Scientist: A glutamate on one of the target's strands sits among a cluster of antibody side chains. The target is a DRBM domain-containing protein from sordariomyceta, and the binder is an antibody Fv.

Target: MGGFYMAYLESLCRRRGWRDPLYETYRSSSGYTCLVLVNGREYQTDLAYESDGLAQENAAMRAFMVCRNFSVNGAKK

Starting design: VH: EVQLVQSGRGLVRPGGSLRLSCAASGFTFSDYYMSWVRQGPGMGLEWVSTITIFGDNTYYVDSVKGRFTISRDNSKDTLFLHMTSLRAEDTAVYYCAKISLRKDYLGALDSWGQGTLVTVSS VL: DIVMTQSPSTLSASVGDRVTITCRASQSIDDNLAWYQQKPGKAPKLLMYKASNLYTGVPSRFSGSGSGTEFTLTISSLQTDDFATYYCQKTSMRQATFGPGTKVEIK

The predicted pose of the binder on its target:
């Protein structure tokens, strides 16, 4: 349960020779949001989530969906 | 050796403009976030602004939003802070700083410039 | 927004004393806390990261503890070189938030 996209994103970064993803979680009255840094670009949660882990997984999913479409040099296919 | 060498001091009147620069060496500048932090006379440290690796995202303390613009030229290893509509409360020493992207001390400011005094007075 | 506070604002101590400085966050920041030392006329220097880890080259008389909302910096045996102002900081890729500082004066 949970962490599938975090694992997928980590694997993607390693295959491409990028740094491991870096996460920062924020808390507000609405819940948790998350920022992930992947190959120099930031990706964020779409909504607030009830936990750190859920926010991290959503940020990872959003980054993964975008980054899997980029070539090794970061250009969009 | 990591070095951040800042531009010289500035004296401006209220409402005026000034651009600060910070020249980096001893590390791959284009791999790091950079920040500006200021310190008023006799005051503590106040974060001012942060810029991402490509400059596609910028962040500001509320008091400077709309007046200050952080930018970078990765081909010249230089960070900038363009300040407009300056006010007396902007009087401070301004430091540039390198943000760590190491997981174990992520977001710490591990290298600092020497500081640039900006004085805003009539 | 997270507010950081420090106590005391000023502390006077003698060489050899054990000194403890407290930093509080208005909400949990986990262990995302750094400490800085600043001497008059100079830029701050990174002292500690992740609340309890010494940065490279920092003497072992410095130690840190805490997580969540309350953190301490301890100097086990104060030296003359330790006269400075100490700042805590909530670390972030986006925005740093500093405490107001604690000035340590040597008697």
């Amino acid at each position: 349960m949970g962490g599938f996209y975090m694992a997928y994103l980590e694997s993607l970064c390693r295959r491409r020779g990028w740094r491991d993803p870096l996460y920062e979680t924020y808390r507000s009255s609405s819940g948790y949001t998350c920022l992930v840094l992947v190959n120099g670009r930031e990706y964020q949660t779409d909504l607030a989530y009830e936990s750190d882990g859920l926010a991290q997984e959503n940020a990872a999913m959003r980054a993964f969906m975008v980054c899997r479409n980029f070539s090794v040099n970061g250009a969009k296919k | 050796e990591v070095q951040l060498v800042q531009s010289g001091r500035g004296l401006v009147r209220p409402g005026g403009s000034l651009r600060l620069s910070c020249a980096a060496s001893g590390f791959t500048f284009s791999d790091y976030y950079m920040s500006w932090v200021r310190q008023g006379p006799g005051m503590g440290l106040e974060w001012v602004s942060t810029i991402t690796i490509f400059g596609d995202n910028t962040y500001y303390v509320d008091s400077v939003k709309g007046r200050f613009t952080i930018s970078r030229d990765n081909s010249k290893d230089t960070l900038f802070l363009h300040m407009t509509s300056l006010r007396a409360e902007d009087t401070a020493v301004y430091y540039c700083a390198k943000i760590s992207l190491r997981k174990d001390y992520l977001g710490a400011l591990d290298s600092w410039g020497q500081g640039t005094l900006v004085t805003v007075s009539s | 927004d997270i507010v950081m506070t420090q106590s005391p604002s000023t502390l006077s101590a003698s060489v050899g004393d054990r000194v403890t400085i407290t930093c509080r966050a208005s909400q949990s920041i986990d262990d995302n806390l750094a400490w800085y030392q600043q001497k008059p006329g100079k830029a701050p220097k990174l002292l500690m990261y992740k609340a309890s880890n010494l940065y490279t080259g920092v003497p072992s008389r410095f130690s840190g503890s805490g997580s969540g909302t309350e953190f301490t910096l301890t100097i086990s045996s104060l030296q003359t070189d330790d006269f400075a102002t100490y700042y805590c900081q909530k670390t972030s890729m986006r925005q740093a938030t500093f405490g107001p500082g604690t000035k340590v004066e040597i008697k």

Numbering runs sequentially along each chain. Binder residues carry HC or LC, for heavy or light chain, and all others are the target's. What surrounds that glutamate?

Colleague: It is Glu42, hydrogen-bonded by HC Tyr33, HC Asn57 and HC Tyr59. HC Phe54 and HC Asp56 meet Arg41, while LC Met93 lies across Leu22, Glu24, Leu35 and Leu37. All structures and outcomes here come from computation, not from measurement.

Scientist: What happens with LC Gln95 to Arg? The glutamine has no lasting contact with the target.

Colleague: Predicted affinity is essentially unchanged, so the starting design remains the running best. The arginine finds no partner either, which probably leaves its charge with little to do.

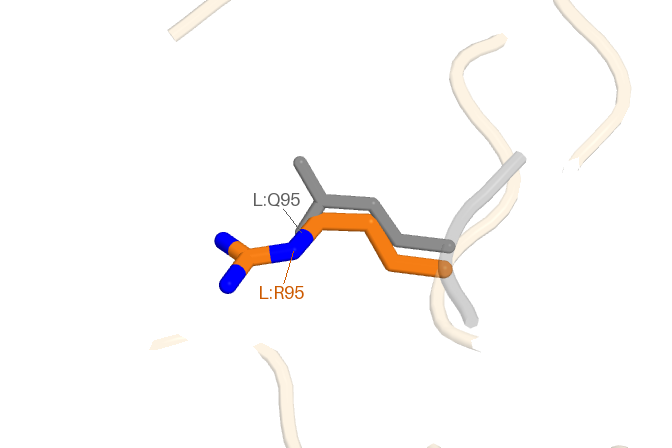
LC Gln95 to Arg, with the old side chain gray and the new one orange; target residues, blue in these close-ups, are too distant to appear. Only one of the repeated predictions is pictured each time, with dashes for its possible hydrogen bonds; the discussion ignores those that don't recur across predictions.

Scientist: Take HC Arg102 to Ser, HC Tyr105 to Ser, LC Ser28 to Glu and LC Asp31 to Thr together. None of the original residues holds a steady contact.

Colleague: This variant is predicted to bind more tightly and becomes the running best. The replacements make no steady contacts themselves, but LC Arg94 gains a salt bridge to Glu42, while LC Met93 loses Leu22. The effect looks indirect, and no single mutation can take the credit.

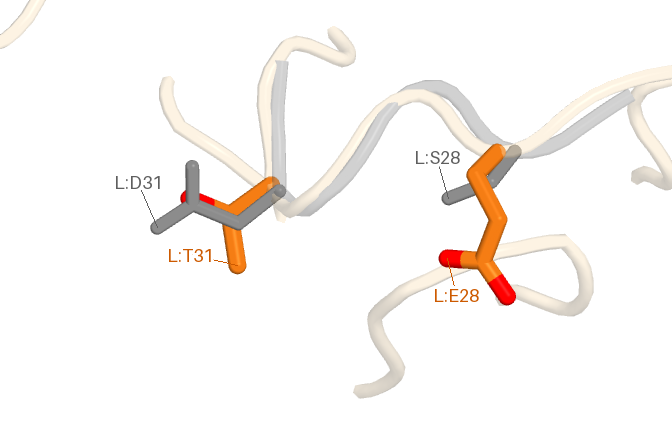
LC Ser28 to Glu and LC Asp31 to Thr, with no target residue near enough to show.

Scientist: What about LC Arg94 to Leu? The arginine pairs with Glu42 and hydrogen-bonds to Gln44.

Colleague: Predicted affinity falls sharply, and the antibody can no longer be placed reliably. Leucine offers neither charge nor a side-chain hydrogen bond, so the loss of those polar links is the likely cause.

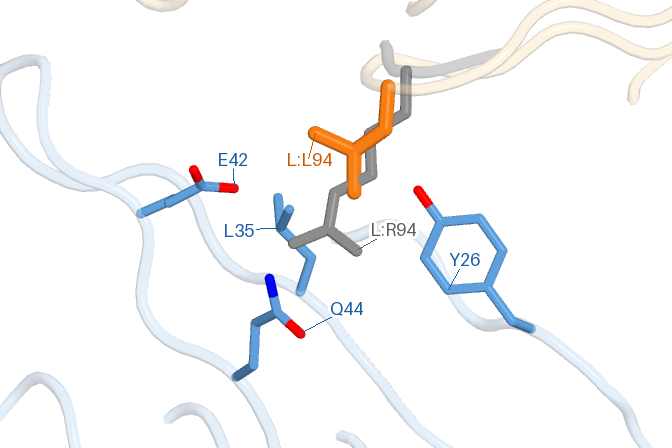
LC Arg94 to Leu beside Tyr26, Leu35, Glu42 and Gln44.

Scientist: Suppose we combine HC Leu101 to Asn, LC Thr91 to Ser, LC Ser92 to Tyr and LC Arg94 to Thr. Besides the arginine's links, HC Leu101 rests on Leu37, LC Thr91 grazes Glu24, and LC Ser92 hydrogen-bonds to Glu24.

Colleague: The set is predicted to diminish binding greatly, and no dependable pose emerges. Losing the arginine might suffice, given the leucine result, though the other mutations could contribute.

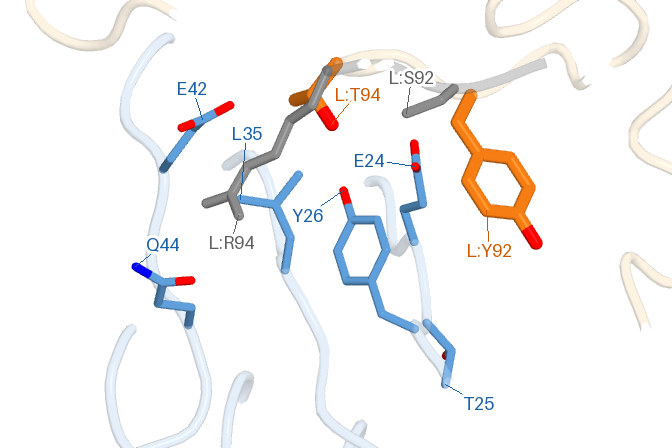
LC Arg94 to Thr and LC Ser92 to Tyr, overlaid on the earlier pose near Glu24, Glu42 and Gln44.

Scientist: How do HC Phe54 to Tyr, HC Leu101 to Tyr, HC Leu106 to Met and LC Lys90 to Leu fare? In that order, the old residues lie against Gly40 and Arg41, rest on Leu37, brush Leu22 and Tyr23, and graze Glu24.

Colleague: The variant is predicted to bind more weakly. Yet HC Tyr54 adds a hydrogen bond to the Asn39 backbone, HC Tyr101 extends to Arg19 and Leu22, and HC Met106 settles against Leu22 and Tyr23. LC Leu90 has no stable contact, and LC Met93 loses Leu35. Those losses may matter, but added contacts evidently do not guarantee a better fit.

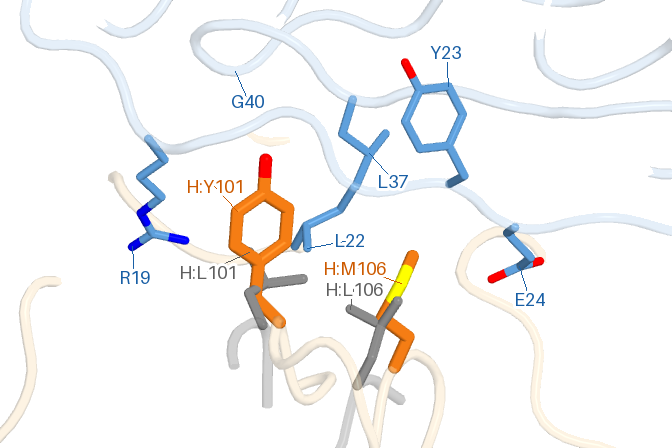
HC Leu101 to Tyr and HC Leu106 to Met near Arg19, Leu22, Tyr23 and Leu37.

Scientist: And LC Asp30 to Gly? That aspartate sits close to the like-charged Asp52.

Colleague: Predicted affinity holds about level, so the aspartate stays. Glycine makes no contact, and HC Leu106 now leans on Leu22. Any repulsion seems to cost little in this design.

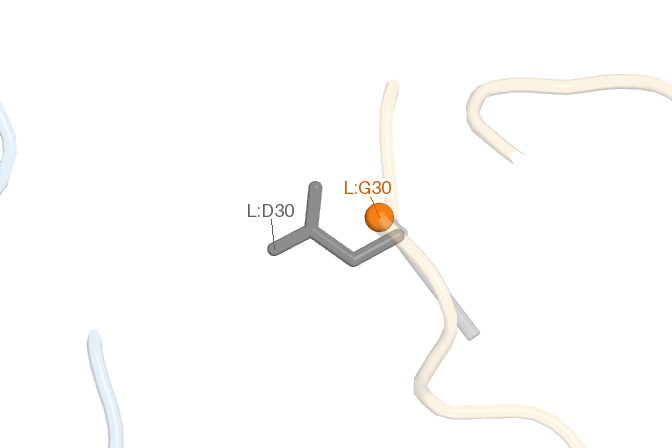
LC Asp30 to Gly, with no target residue close enough to draw.

Scientist: What if LC Glu28 to Ser accompanies LC Gln95 to Arg? Neither current residue engages the target steadily.

Colleague: The pair is predicted to leave binding much as it is, and the running best stands. Neither replacement engages the target, suggesting that charge at these positions matters little here.

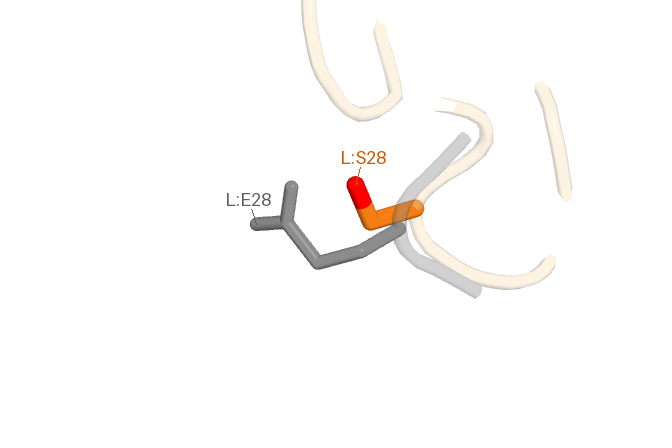
LC Glu28 to Ser, with no target residue in range.

Scientist: Consider LC Met93 to His. The methionine has a backbone hydrogen bond with Glu24 and nestles against Glu24, Leu35 and Leu37.

Colleague: Much weaker binding is predicted, with no trustworthy placement. Histidine could in principle keep a backbone bond, so I suspect the side chain. A rigid, polar ring is a poor substitute for a flexible, greasy chain among leucines.

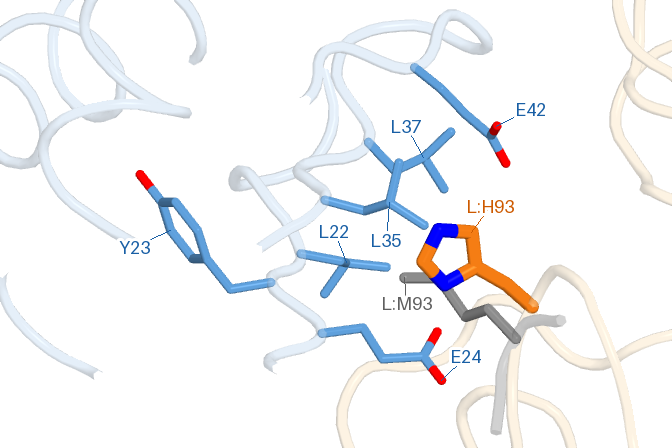
LC Met93 to His amid Leu22, Glu24, Leu35 and Leu37.

Scientist: What do HC Ile53 to Leu and HC Tyr59 to His do? The isoleucine covers Gly40, and the tyrosine both lies against Glu42 and hydrogen-bonds to it.

Colleague: Predicted affinity falls. HC Leu53 still covers Gly40, but HC His59 only skims Glu42. The shorter ring's loss of that hydrogen bond is a plausible cause, although the mutations are not separated.

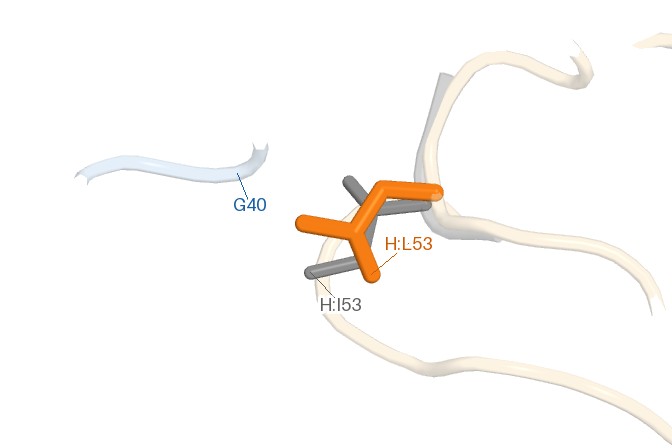
HC Ile53 to Leu next to Gly40.

Scientist: Now take HC Tyr59 to Leu, HC Leu101 to Ile, LC Ser92 to Arg and LC Met93 to Glu. The originals hold Glu42, Leu37, Glu24 and the patch around Leu35, respectively.

Colleague: Together they are predicted to diminish binding severely, leaving the pose uncertain. Blame cannot be assigned, but leucine lacks the tyrosine's hydroxyl, and LC Glu93 would bring negative charge beside Glu24 and the leucines.

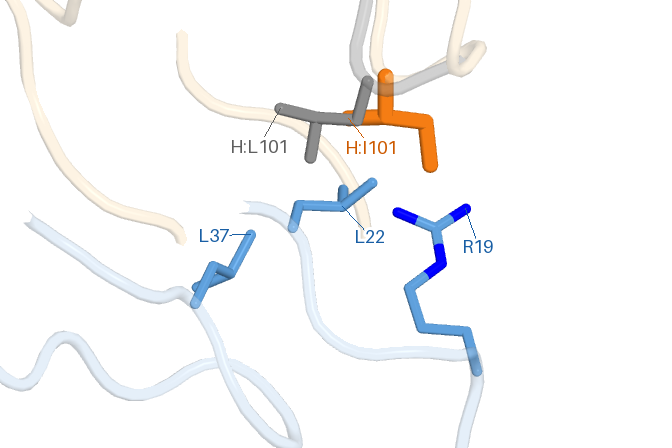
HC Leu101 to Ile, superimposed on the earlier pose near Arg19, Leu22 and Leu37.

Scientist: How about HC Asp56 to Asn alone? The aspartate forms a salt bridge with Arg41.

Colleague: This variant is predicted to bind more weakly. The asparagine keeps no steady contact, and the antibody shifts on the target. Since the two side chains are similar in size, the negative charge is probably what holds Arg41.

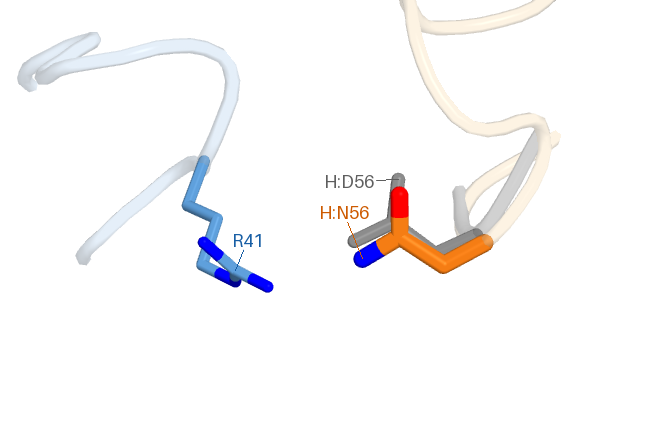
HC Asp56 to Asn beside Arg41.

Scientist: What comes of HC Ile53 to Pro with LC Glu28 to Ser? The isoleucine sits on Gly40, and the glutamate has no regular partner.

Colleague: Predicted affinity rises, and both mutations enter the running best. HC Pro53 keeps the Gly40 contact, and LC Ser28 brushes Arg27. HC Leu101, HC Leu106 and LC Met93 all gain packing against Leu22. Proline may stiffen its loop helpfully. The serine's earlier neutral showing hints that proline is responsible, but proline is never tested alone.

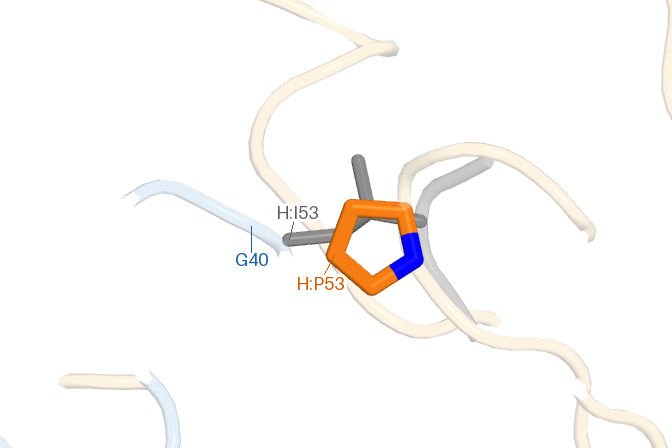
HC Ile53 to Pro against Gly40.

Scientist: From there, consider HC Pro53 to Val, HC Ser102 to Ala, HC Leu106 to Phe and LC Ser92 to Ala. The proline touches Gly40, HC Ser102 has no firm contact, the leucine meets Leu22, and LC Ser92 hydrogen-bonds to Glu24.

Colleague: The fall in predicted affinity is large. HC Val53 and HC Phe106 retain the old contacts, and HC Ala102 has none. But LC Ala92 lacks the hydroxyl to bond with Glu24, and HC Leu101 loses Leu22. Either loss could contribute, as could giving up the proline.

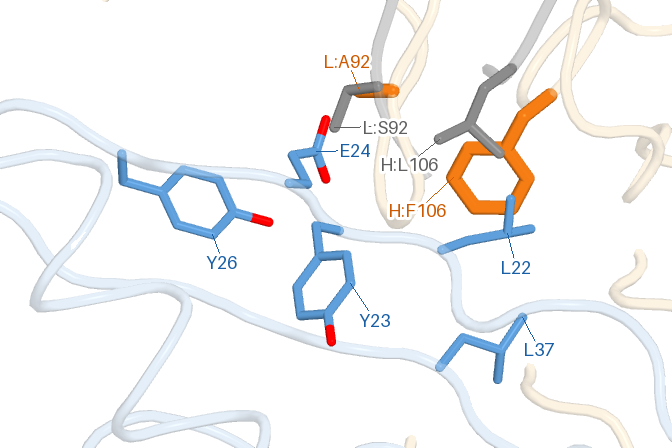
HC Leu106 to Phe and LC Ser92 to Ala near Leu22, Tyr23 and Glu24.

Scientist: And HC Phe54 to Ser with HC Ser102 to Pro? The phenylalanine spans Gly40 and Arg41, while the serine has no consistent contact.

Colleague: That pair is predicted to bind far more weakly, and no convincing pose is found. Serine cannot cover the surface that an aromatic ring does, and proline might distort the third HC loop. Either could be the cause.

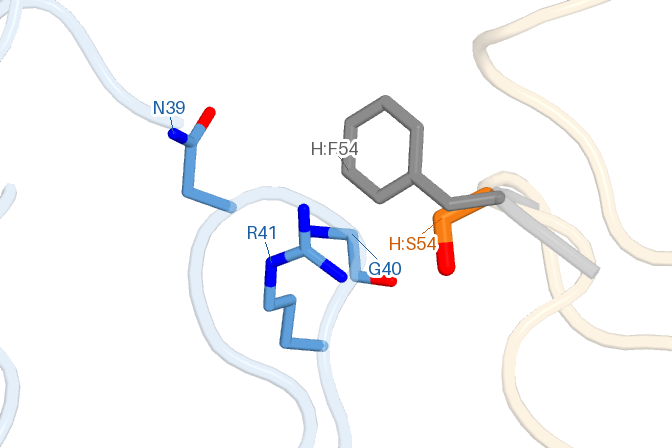
HC Phe54 to Ser, laid over the earlier pose by Asn39, Gly40 and Arg41.

Scientist: What does LC Asp30 to Gly do in the current running best, where the aspartate just grazes Arg27?

Colleague: Here it is predicted to boost binding, and it is carried forward. Glycine again makes no steady contact, so the contacts do not explain the gain. The same mutation is neutral in the earlier design, which suggests that its value depends on the surrounding sequence.

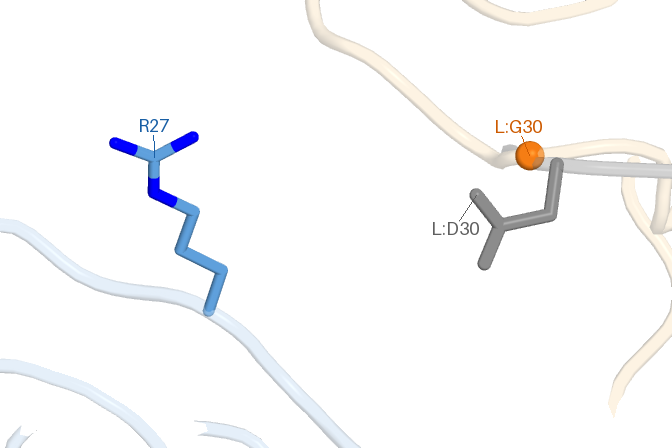
LC Asp30 to Gly near Arg27.

Scientist: Suppose HC Tyr32 to Val joins HC Asp56 to Asn. The tyrosine hydrogen-bonds to Arg19, and the aspartate pairs with Arg41.

Colleague: Predicted affinity falls steeply, and the complex has no reliable arrangement. The asparagine is already unfavorable alone in an earlier design, and valine's inability to hydrogen-bond with Arg19 may compound the loss.

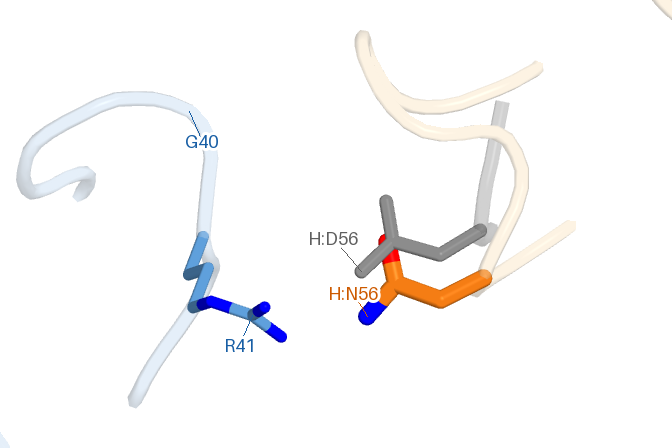
HC Asp56 to Asn near Gly40 and Arg41.

Scientist: What about HC Pro53 to Ile, HC Phe54 to Tyr, HC Asn57 to Ser and LC Thr31 to Asn? The proline touches Gly40, the phenylalanine covers Gly40 and Arg41, the asparagine now only skims Glu42, and the threonine has no lasting contact.

Colleague: They are predicted to diminish binding. Each replacement has much the same contacts as before, but HC Tyr59 no longer lies snugly against Glu42. A subtle rearrangement of that HC loop is possible, though no mutation is isolated.

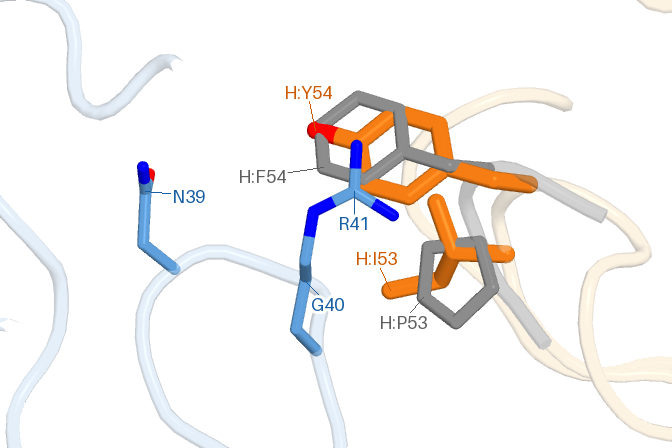
HC Phe54 to Tyr and HC Pro53 to Ile beside Asn39, Gly40 and Arg41.

Scientist: Which design comes out best overall?

Colleague: The one carrying HC Ile53 to Pro, HC Arg102 to Ser, HC Tyr105 to Ser, LC Asp30 to Gly and LC Asp31 to Thr, with LC Ser28 restored. It is predicted to bind far more tightly than the start, with moderate confidence in the modelled interface.

Final design: VH: EVQLVQSGRGLVRPGGSLRLSCAASGFTFSDYYMSWVRQGPGMGLEWVSTITPFGDNTYYVDSVKGRFTISRDNSKDTLFLHMTSLRAEDTAVYYCAKISLSKDSLGALDSWGQGTLVTVSS VL: DIVMTQSPSTLSASVGDRVTITCRASQSIGTNLAWYQQKPGKAPKLLMYKASNLYTGVPSRFSGSGSGTEFTLTISSLQTDDFATYYCQKTSMRQATFGPGTKVEIK

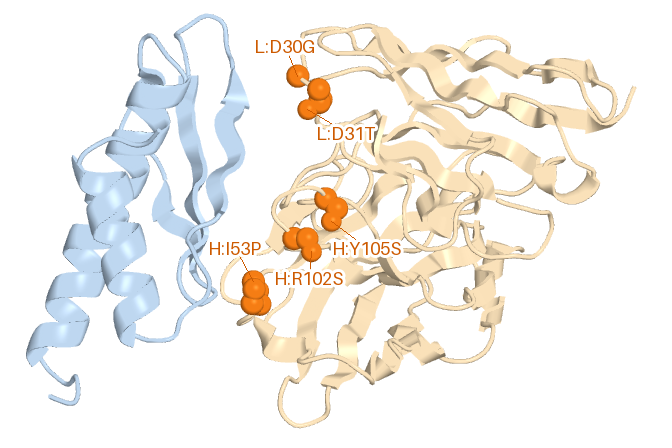
The whole final complex, with the target pale blue, the binder pale orange and side chains that differ from the start as orange spheres.

Scientist: So what does this target want from a binder?

Colleague: The predictions favor surrounding Glu42 with hydrogen-bond donors and a positive charge: HC Tyr33, HC Tyr59 and LC Arg94, which also reaches Gln44. They favor flexible or aliphatic hydrophobic side chains over Leu22, Leu35 and Leu37, supplied by LC Met93, HC Leu101 and HC Leu106. Arg41 is best met by the charge of HC Asp56 and the ring of HC Phe54, with HC Pro53 over Gly40. In the final model, the small hydroxyl of LC Ser92 serves Glu24, while HC Asp31 and HC Tyr32 hold Arg19.

The clearest things to avoid, each supported by a single mutation, are removing the charge of LC Arg94 or HC Asp56 and putting a polar ring in place of LC Met93. Evidence for the other contact positions comes from combined mutations or structure alone. The predicted gains come from keeping these core contacts while adjusting the loops around them, mostly toward smaller side chains.